The target was the flagellar export chaperone FlgN from Desulfonatronovibrio.

Target sequence: MKIEAGLIRQKQALGLLYSLLEEEFSALLENSPQQVSSIEFSIQELIRQLMDEKEAIKKILTENSFADLNEYKNSLEQGENRIISEEIEDIKVLEEQCSHQAMKNNRIASALAEQSAGMLSFFYDSVTPRQQNVYSAQGRWNDKPSKHTGLLKGRM

Starting minibinder: MSPEMEEFLEAARAVIKDPSPENFERLRKAYERAVESGSDDPYVIRAVFTYIAPSLVKELIKALN

In silico complex, binder last:
């Protein structure tokens, strides 16, 4: 049965995924957009591979009349059970690390997008004196927007 | 918003809903077309890409055997 080999491949792919997510974080901070896009396509491919690996293990378990990986693990001798249990734990730790890093990368990328959108809006308001839109019915903006939110520009 | 960026956003929504090989390829093509047309917005693209990843990782975690 090829369950153990599939778990090793998952662990290796998750390690690479985590490395790519860290590299993406650095590329976001360096404002290197083409590098971020290239990394993201590699991330998508690894996630696709990981989804396929999990499905493949599920099919093998079902074909051998195991309900899940935990049932298979508990059918093994103590030595083998310990080895596979360690691999499963390593996978869980890596998955949580990947989840945490991916959310962190999204927070940075979203903040950068919001900053850029705000700059464009400010520029248009400053060069178009028309009634532009209802928005400037508050023509004294100054501070603008409900976005008296956390990124108040004046604080920096 | 350009038609190329509109398709990029729709392809991204499709991946979130169904991360199939076909939908991943649709997203890649939409990105390439947006870049080729010069209509790509790199800040929007990065925000969308990094939004997809945590959603997919959470699906990996749920996909226990």
């Amino acid at each position: 049965m090829k369950i153990e080999a599939g778990l090793i491949r998952q662990k290796q792919a998750l390690g690479l995924l985590y490395s790519l997510l860290e590299e993406e974080f650095s590329a976001l901070l360096e404002n290197s957009p083409q590098q971020v896009s290239s990394i993201e396509f590699s991330i998508q491919e690894l996630i696709r591979q990981l989804m396929d690996e999990k499905e493949a293990i599920k099919k093998i378990l079902t074909e051998n009349s195991f309900a899940d990986l935990n049932e298979y693990k508990n059918s093994l001798e103590q030595g083998e059970n310990r080895i596979i249990s360690e691999e499963i734990e390593d996978i869980k730790v890596l998955e949580e690390q990947c989840s945490h890093q991916a959310m962190k990368n999204n927070r940075i990328a979203s903040a950068l997008a919001e900053q850029s959108a705000g700059m464009l809006s400010f520029f248009y308001d400053s060069v178009t004196p028309r009634q532009q839109n209802v928005y400037s019915a508050q023509g004294r903006w100054n501070d603008k927007p409900s976005k008296h939110t956390g990124l108040l520009k004046g604080r920096m | 918003m350009s038609p190329e960026m509109e398709e990029f956003l729709e392809a991204a929504r499709a991946v979130i809903k169904d991360p199939s090989p076909e939908n991943f390829e649709r997203l890649r093509k939409a990105y390439e077309r947006a870049v080729e047309s010069g209509s790509d917005d790199p800040y929007v693209i990065r925000a969308v890409f990094t939004y997809i990843a945590p959603s997919l990782v959470k699906e990996l975690i749920k996909a226990l055997n």

All structures and effects described here were computed, and none was confirmed by experiment.

In step 1, lysine in place of Arg28 and phenylalanine in place of Leu56 gave a binder predicted to be far poorer than the starting design, which remained the template (the best design so far). Binder Arg28 had rested against target Phe41, and Leu56 against target Ile47 and Met51. The variant could not be placed reliably, so its contacts offered no explanation.

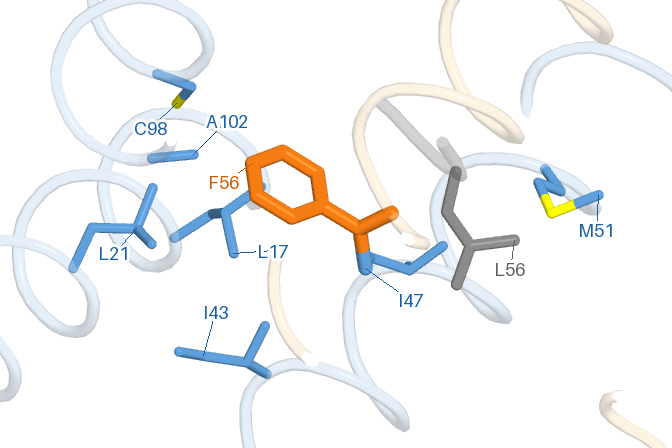
Phenylalanine in place of Leu56 near target Ile47 and Met51, with the old side chain gray, the new one orange and target residues blue. In every panel, a dashed line is a polar contact in that particular model; the discussion ignores those that don't recur across predictions.

Step 2, leucine in place of Ala53 and phenylalanine in place of Leu64, was predicted to underperform the template by a wide margin. Both original residues had only grazed the target. Leu53 now met target Leu21, Ile43 and Ala102, and Phe64 reached target Leu7, Gln10, Leu69 and Ile91. However, binder Tyr31 lost its hydrogen bond to target Ser37, and Tyr43 left target Leu112 and Ala113, suggesting that the added bulk disturbed the fit elsewhere.

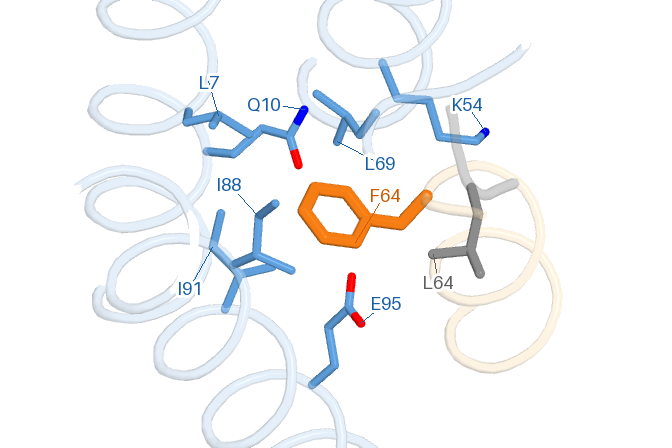
Phenylalanine in place of Leu64, with target Leu7, Gln10, Leu69 and Ile91.

In step 3, leucine in place of Phe49 had a favorable computed effect on binding and entered the template. This third-helix position kept its contacts with target Ser37, Glu40 and Phe41. Binder Thr50, Ala63 and Leu64 gained contacts with target Glu40, Lys54 and Ile57, respectively, although the Tyr31 hydrogen bond and the contact of Leu56 with target Met51 disappeared. The smaller hydrophobic side chain may have let the helix settle better.

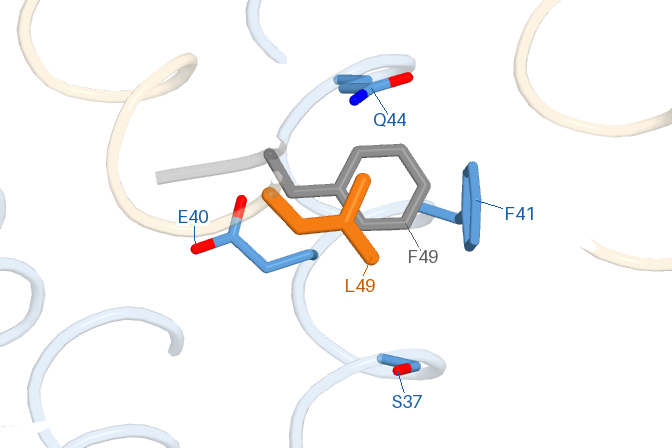
Leucine in place of Phe49, with target Ser37, Glu40, Phe41 and Gln44.

Histidine in place of Tyr51, in step 4, gave a binder predicted to be on par with the template, which was retained. The ring exchanged target Asn106 for Phe123 and Tyr124, while binder Leu64 lost target Ile57. These gains and losses may have cancelled.

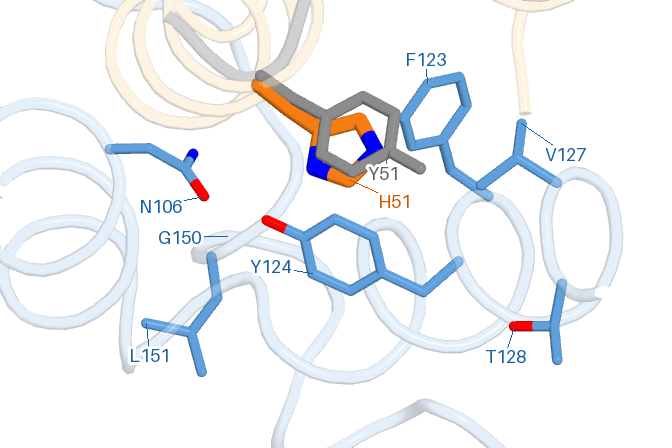
Histidine in place of Tyr51, with target Asn106, Phe123 and Tyr124.

Step 5 combined methionine in place of Leu9, glutamine in place of Val44 and lysine in place of Glu59, and was predicted to fall far short of the template. None of these positions held a steady target contact before or after. The binder nevertheless shifted, losing contacts with target Pro33 and Lys54 and the hydrogen bond from its Arg46 to target Asn31. The contacts did not reveal why.

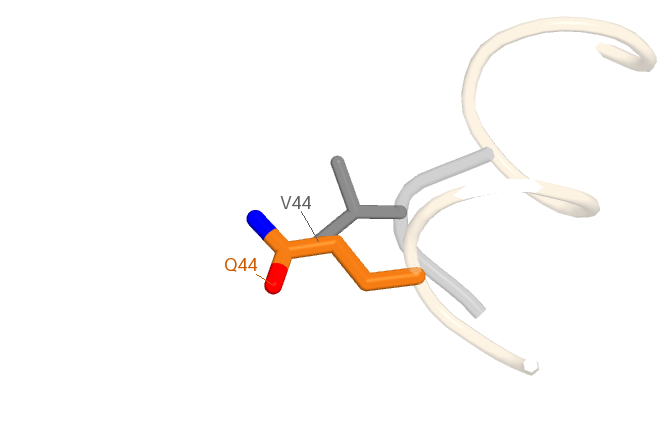
Glutamine in place of Val44, with the old binder laid onto the new pose and no target residue close enough to draw.

For step 6, tyrosine in place of Ile45, isoleucine in place of Leu56 and methionine in place of Leu64, the modelled effect on binding was strongly unfavorable. Tyr45 found no steady partner, Ile56 kept target Ile47, and Met64 kept target Lys54 but lost Ile57 and Lys58. Despite gains elsewhere, contacts with target Leu28, Pro33 and Cys98 also lapsed, hinting at a poorer seating of the third helix.

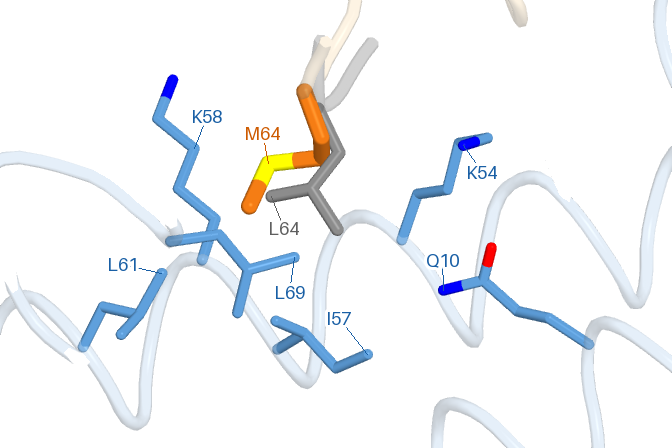
Methionine in place of Leu64, with target Lys54, Ile57 and Lys58.

In step 7, aspartate in place of Leu60 gave a far poorer predicted binder than the template. The leucine, late in the third helix, had nestled against target Leu50, Met51 and Lys54, with a backbone hydrogen bond to the lysine. No dependable arrangement emerged for the variant, plausibly because a short, charged side chain suited this largely nonpolar patch badly.

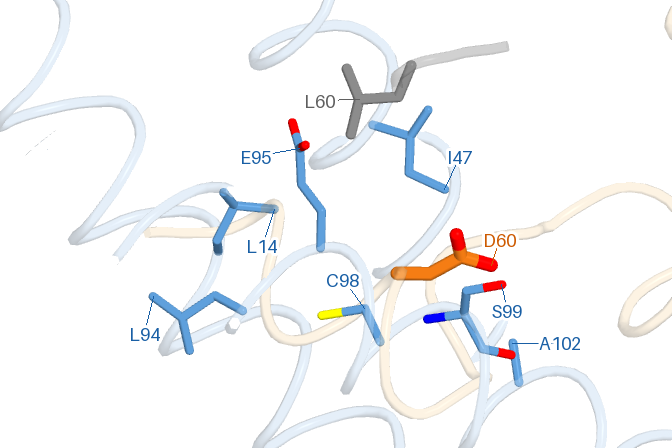
Aspartate in place of Leu60, laid onto the earlier design's pose, with target Leu14, Ile47, Glu95 and Cys98.

Step 8, tryptophan in place of Phe24, was expected to underperform the template greatly. From the second helix, the phenylalanine had lain against target Gln44 and Arg48, whereas the tryptophan kept only Gln44. New hydrogen bonds formed near the binder's C terminus, but its Leu64 lost target Lys54 and Ile57. The larger ring may have been difficult to accommodate.

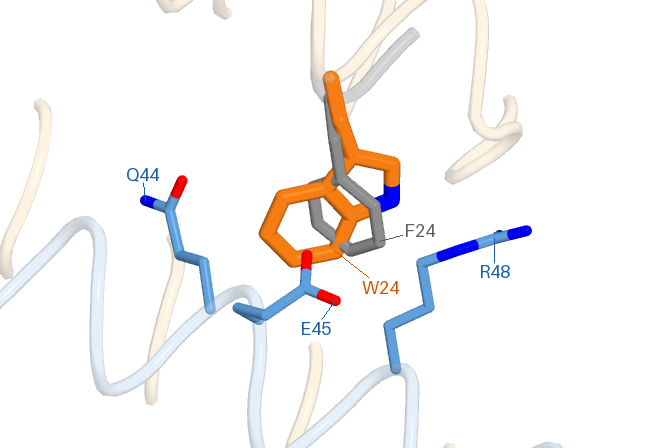
Tryptophan in place of Phe24, with target Gln44, Glu45 and Arg48.

In step 9, glutamate in place of Leu9 was computed to be unfavorable for binding. This first-helix position, previously without a steady partner, now touched target Phe122, while binder Leu64 lost target Ile57. These small changes did not clearly explain the result.

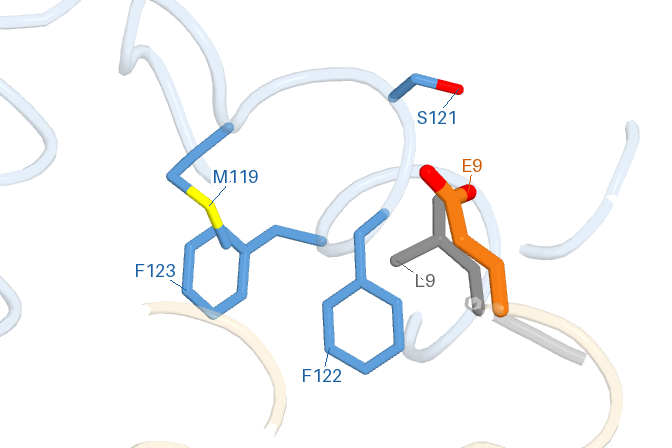
Glutamate in place of Leu9, with target Met119, Phe122 and Phe123.

Step 10 put histidine in place of both Arg46 and Thr50, and phenylalanine in place of Tyr51, giving a binder predicted to be far poorer than the template. His46 hydrogen-bonded to the backbone of target Pro33 but gave up target Leu28, Asn31, Val36 and Leu112. His50 hydrogen-bonded to target Glu24 instead of Asn106, which Phe51 scarcely reached. A weaker hold on Asn106 may have contributed, although no mutation was isolated.

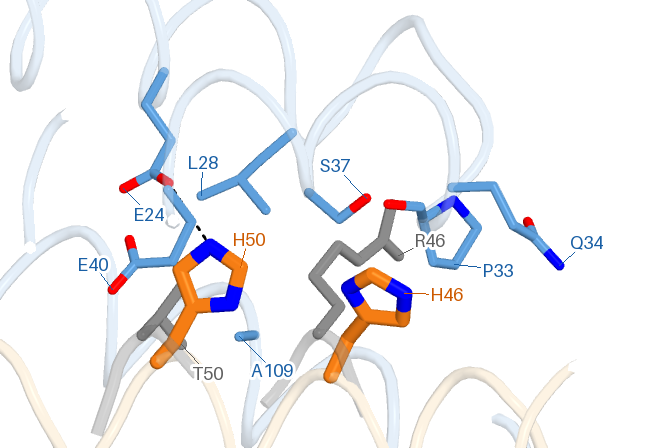
Histidines in place of Thr50 and Arg46, with target Glu24, Leu28, Pro33 and Glu40.

Step 11, tyrosine in place of Phe24 and phenylalanine in place of Ala47, trailed the template by a large predicted margin. Like the earlier tryptophan, Tyr24 kept target Gln44 and lost Arg48. Phe47 reached target Ala109, Ser110, Leu120 and Tyr124, but lacked the alanine's backbone hydrogen bond to target Asn106. Either enlargement could have been responsible.

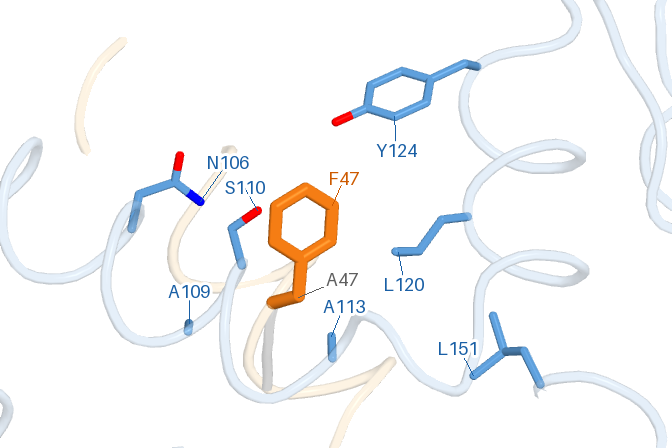
Phenylalanine in place of Ala47, with target Asn106, Ala109, Ser110, Leu120 and Tyr124.

In step 12, isoleucine in place of Val57 and glycine in place of Leu64 were together favorable for predicted binding, and both entered the template. With one extra carbon, Ile57 kept target Cys98 and Ser99 and also reached Leu17. Gly64 gave up the leucine's packing but made a backbone hydrogen bond to target Lys54, as binder Leu60 lost its own. Binder Asn65 engaged target Gln10 and Leu69, perhaps because glycine freed the tail. The two contributions could not be separated.

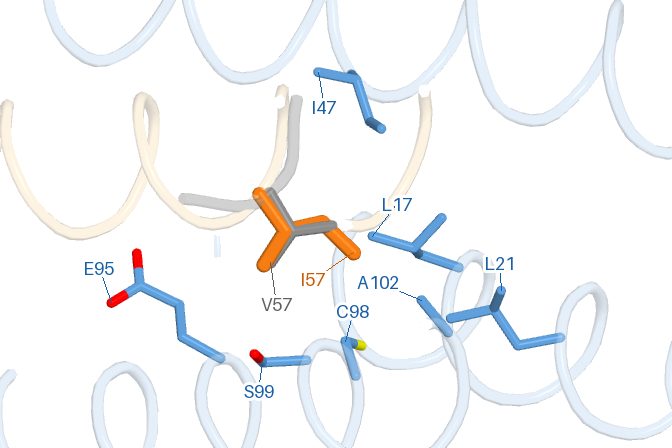
Isoleucine in place of Val57, with target Leu17, Cys98 and Ser99.

Phenylalanine in place of Ala63, in step 13, gave a binder expected to be about equal to the template and was not kept. The backbone hydrogen bond to target Lys58 persisted, and the ring added contacts with target Lys54, Glu55 and Lys58. These flexible, charged side chains probably offered it little burial.

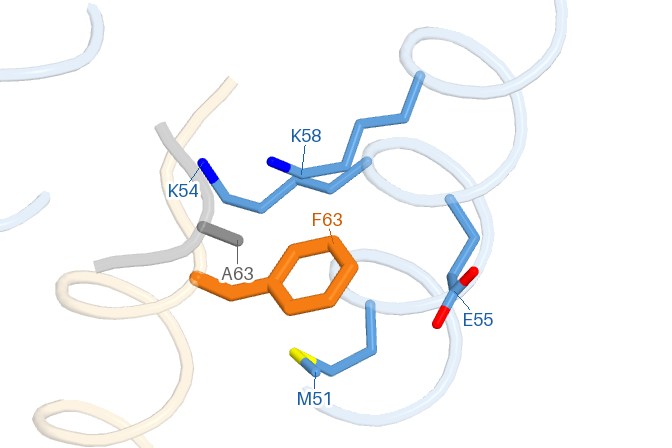
Phenylalanine in place of Ala63, with target Lys54, Glu55 and Lys58.

Step 14, aspartate in place of Ala53, was predicted to underperform the template. The alanine had lightly brushed target Glu40, Ile43, Ile47 and Ala102. The aspartate brought a negative charge close to target Glu24 and Glu40, making repulsion a likely cause, and binder Ile57 also lost target Leu17.

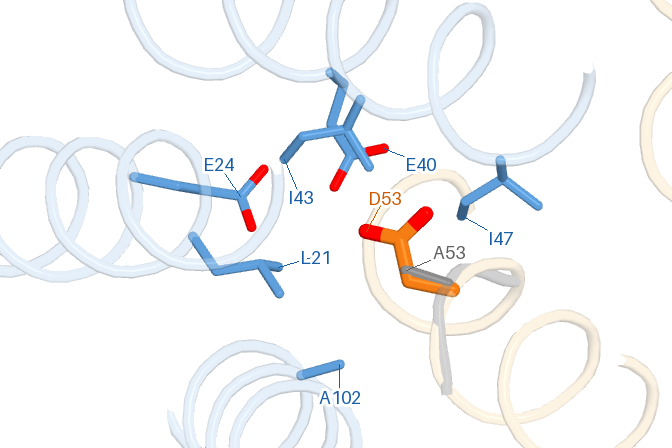
Aspartate in place of Ala53, with target Glu24, Glu40 and Ile43.

For step 15, tryptophan in place of Arg46, arginine in place of Ile61 and phenylalanine in place of Asn65, the computed effect on binding was strongly unfavorable. Arg46 and Asn65 had hydrogen-bonded to target Asn31 and Gln10, respectively, and Ile61 had leaned on target Glu95. The variant's placement was too uncertain to show which mutation mattered.

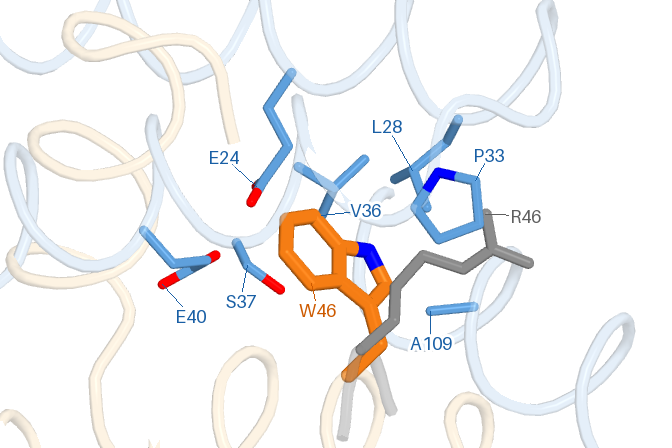
Tryptophan in place of Arg46, laid onto the earlier design's pose, with target Leu28, Pro33 and Val36.

In step 16, lysine in place of Arg13, leucine in place of Phe24 and glutamine in place of Arg46 gave a better predicted binder, which became the template. Position 13 still had no steady partner, and Leu24 preserved both target Gln44 and Arg48. Gln46 lost the hydrogen bond to target Asn31 but added target Leu28 and Ala109 to Pro33 and Val36. Binder Tyr43 gained target Asn31 and Pro33, while binder Pro19 lost target Met51. A closer fit around position 46 may have helped, although the credit belonged to the set.

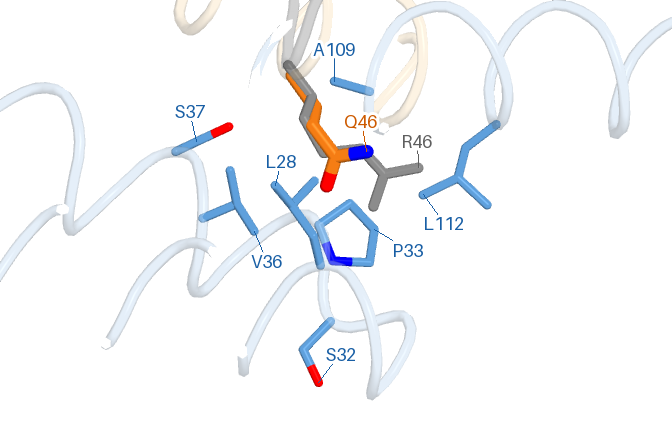
Glutamine in place of Arg46, with target Leu28, Pro33, Val36 and Ala109.

Step 17, leucine in place of Gln46, threonine in place of Leu60 and glutamate in place of Gly64, was predicted to fall short of the template. Leu46 lost target Leu28. Thr60 made a backbone hydrogen bond to target Lys54 but packed only against Met51, and Glu64 lacked the glycine's bond to that lysine. Reduced nonpolar contact was one plausible cause.

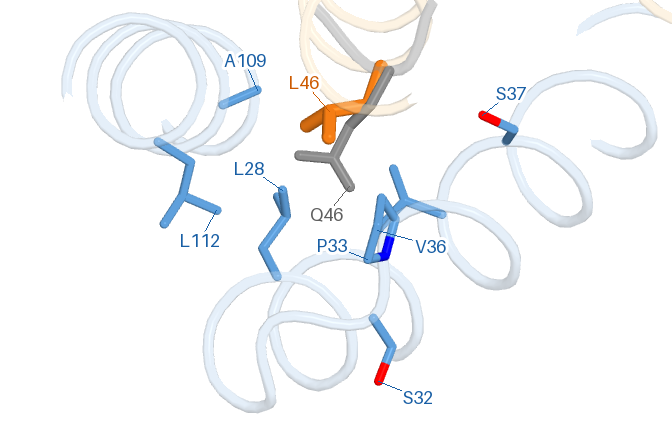
Leucine in place of Gln46, with target Leu28, Pro33, Val36 and Ala109.

In step 18, alanine in place of Leu27, lysine in place of Glu59 and glycine in place of Leu60 were unfavorable for modelled binding. Position 27 stayed marginal, and Lys59 gained target Met51. Gly60 lost target Leu50 and only skimmed Met51 and Lys54, while binder Gly64 lost its hydrogen bond. Removal of the Leu60 side chain probably contributed, consistent with the other mutations there.

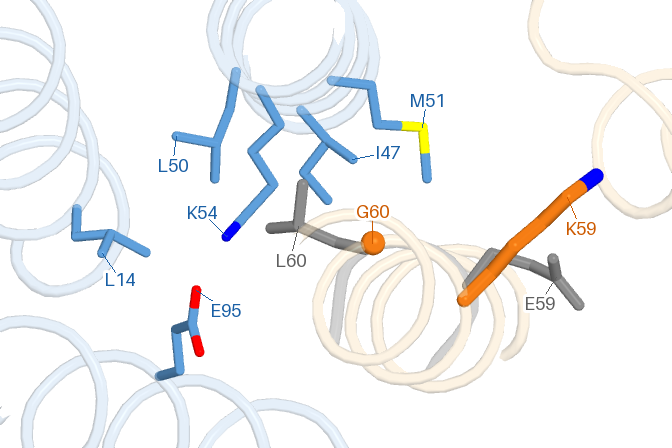
Glycine in place of Leu60 and lysine in place of Glu59, with target Leu50, Met51 and Lys54.

The best design overall came from step 16 and carried Lys13, Leu24, Gln46, Leu49, Ile57 and Gly64. It was predicted to bind far better than the starting design, with a confidently modelled interface.

Final sequence: MSPEMEEFLEAAKAVIKDPSPENLERLRKAYERAVESGSDDPYVIQAVLTYIAPSLIKELIKAGN

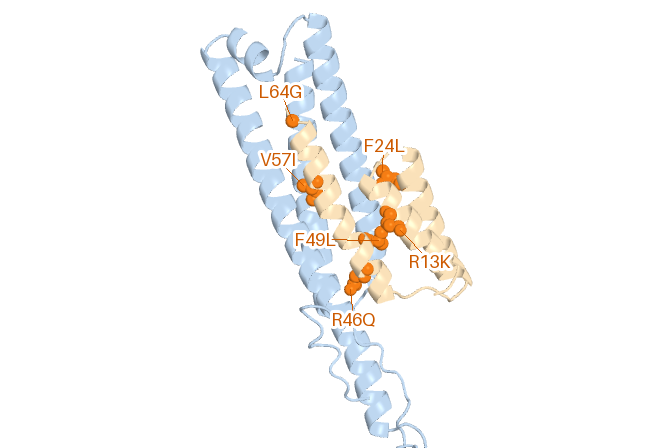
The final complex, with the target pale blue, the binder pale orange and side chains that differ from the start as orange spheres.

Overall, the predictions favored an interface carried by the binder's third helix, with moderately sized aliphatic side chains: Leu49 against target Ser37, Glu40 and Phe41, Leu56 against target Ile47, Ile57 against target Cys98 and Ser99, and Leu60 against target Leu50, Met51 and Lys54. Binder Ala47 and Thr50 supplied hydrogen bonds to target Asn106, and Tyr43 and Gln46 covered the region around target Pro33. Outside that helix, the preferred design had leucine at position 24, spanning target Gln44 and Arg48, and glycine at 64, bonding to target Lys54. Of the retained mutations, only Leu49 was tested alone.

The predictions disfavored aspartate at binder positions 53 and 60, glutamate at 9 and tryptophan at 24. Combinations that shortened Leu60 or put aromatic rings at 46, 47 or 56 also fared poorly. Extra bulk often added contacts without improving predicted binding, so a compact fit appeared to suit this target better.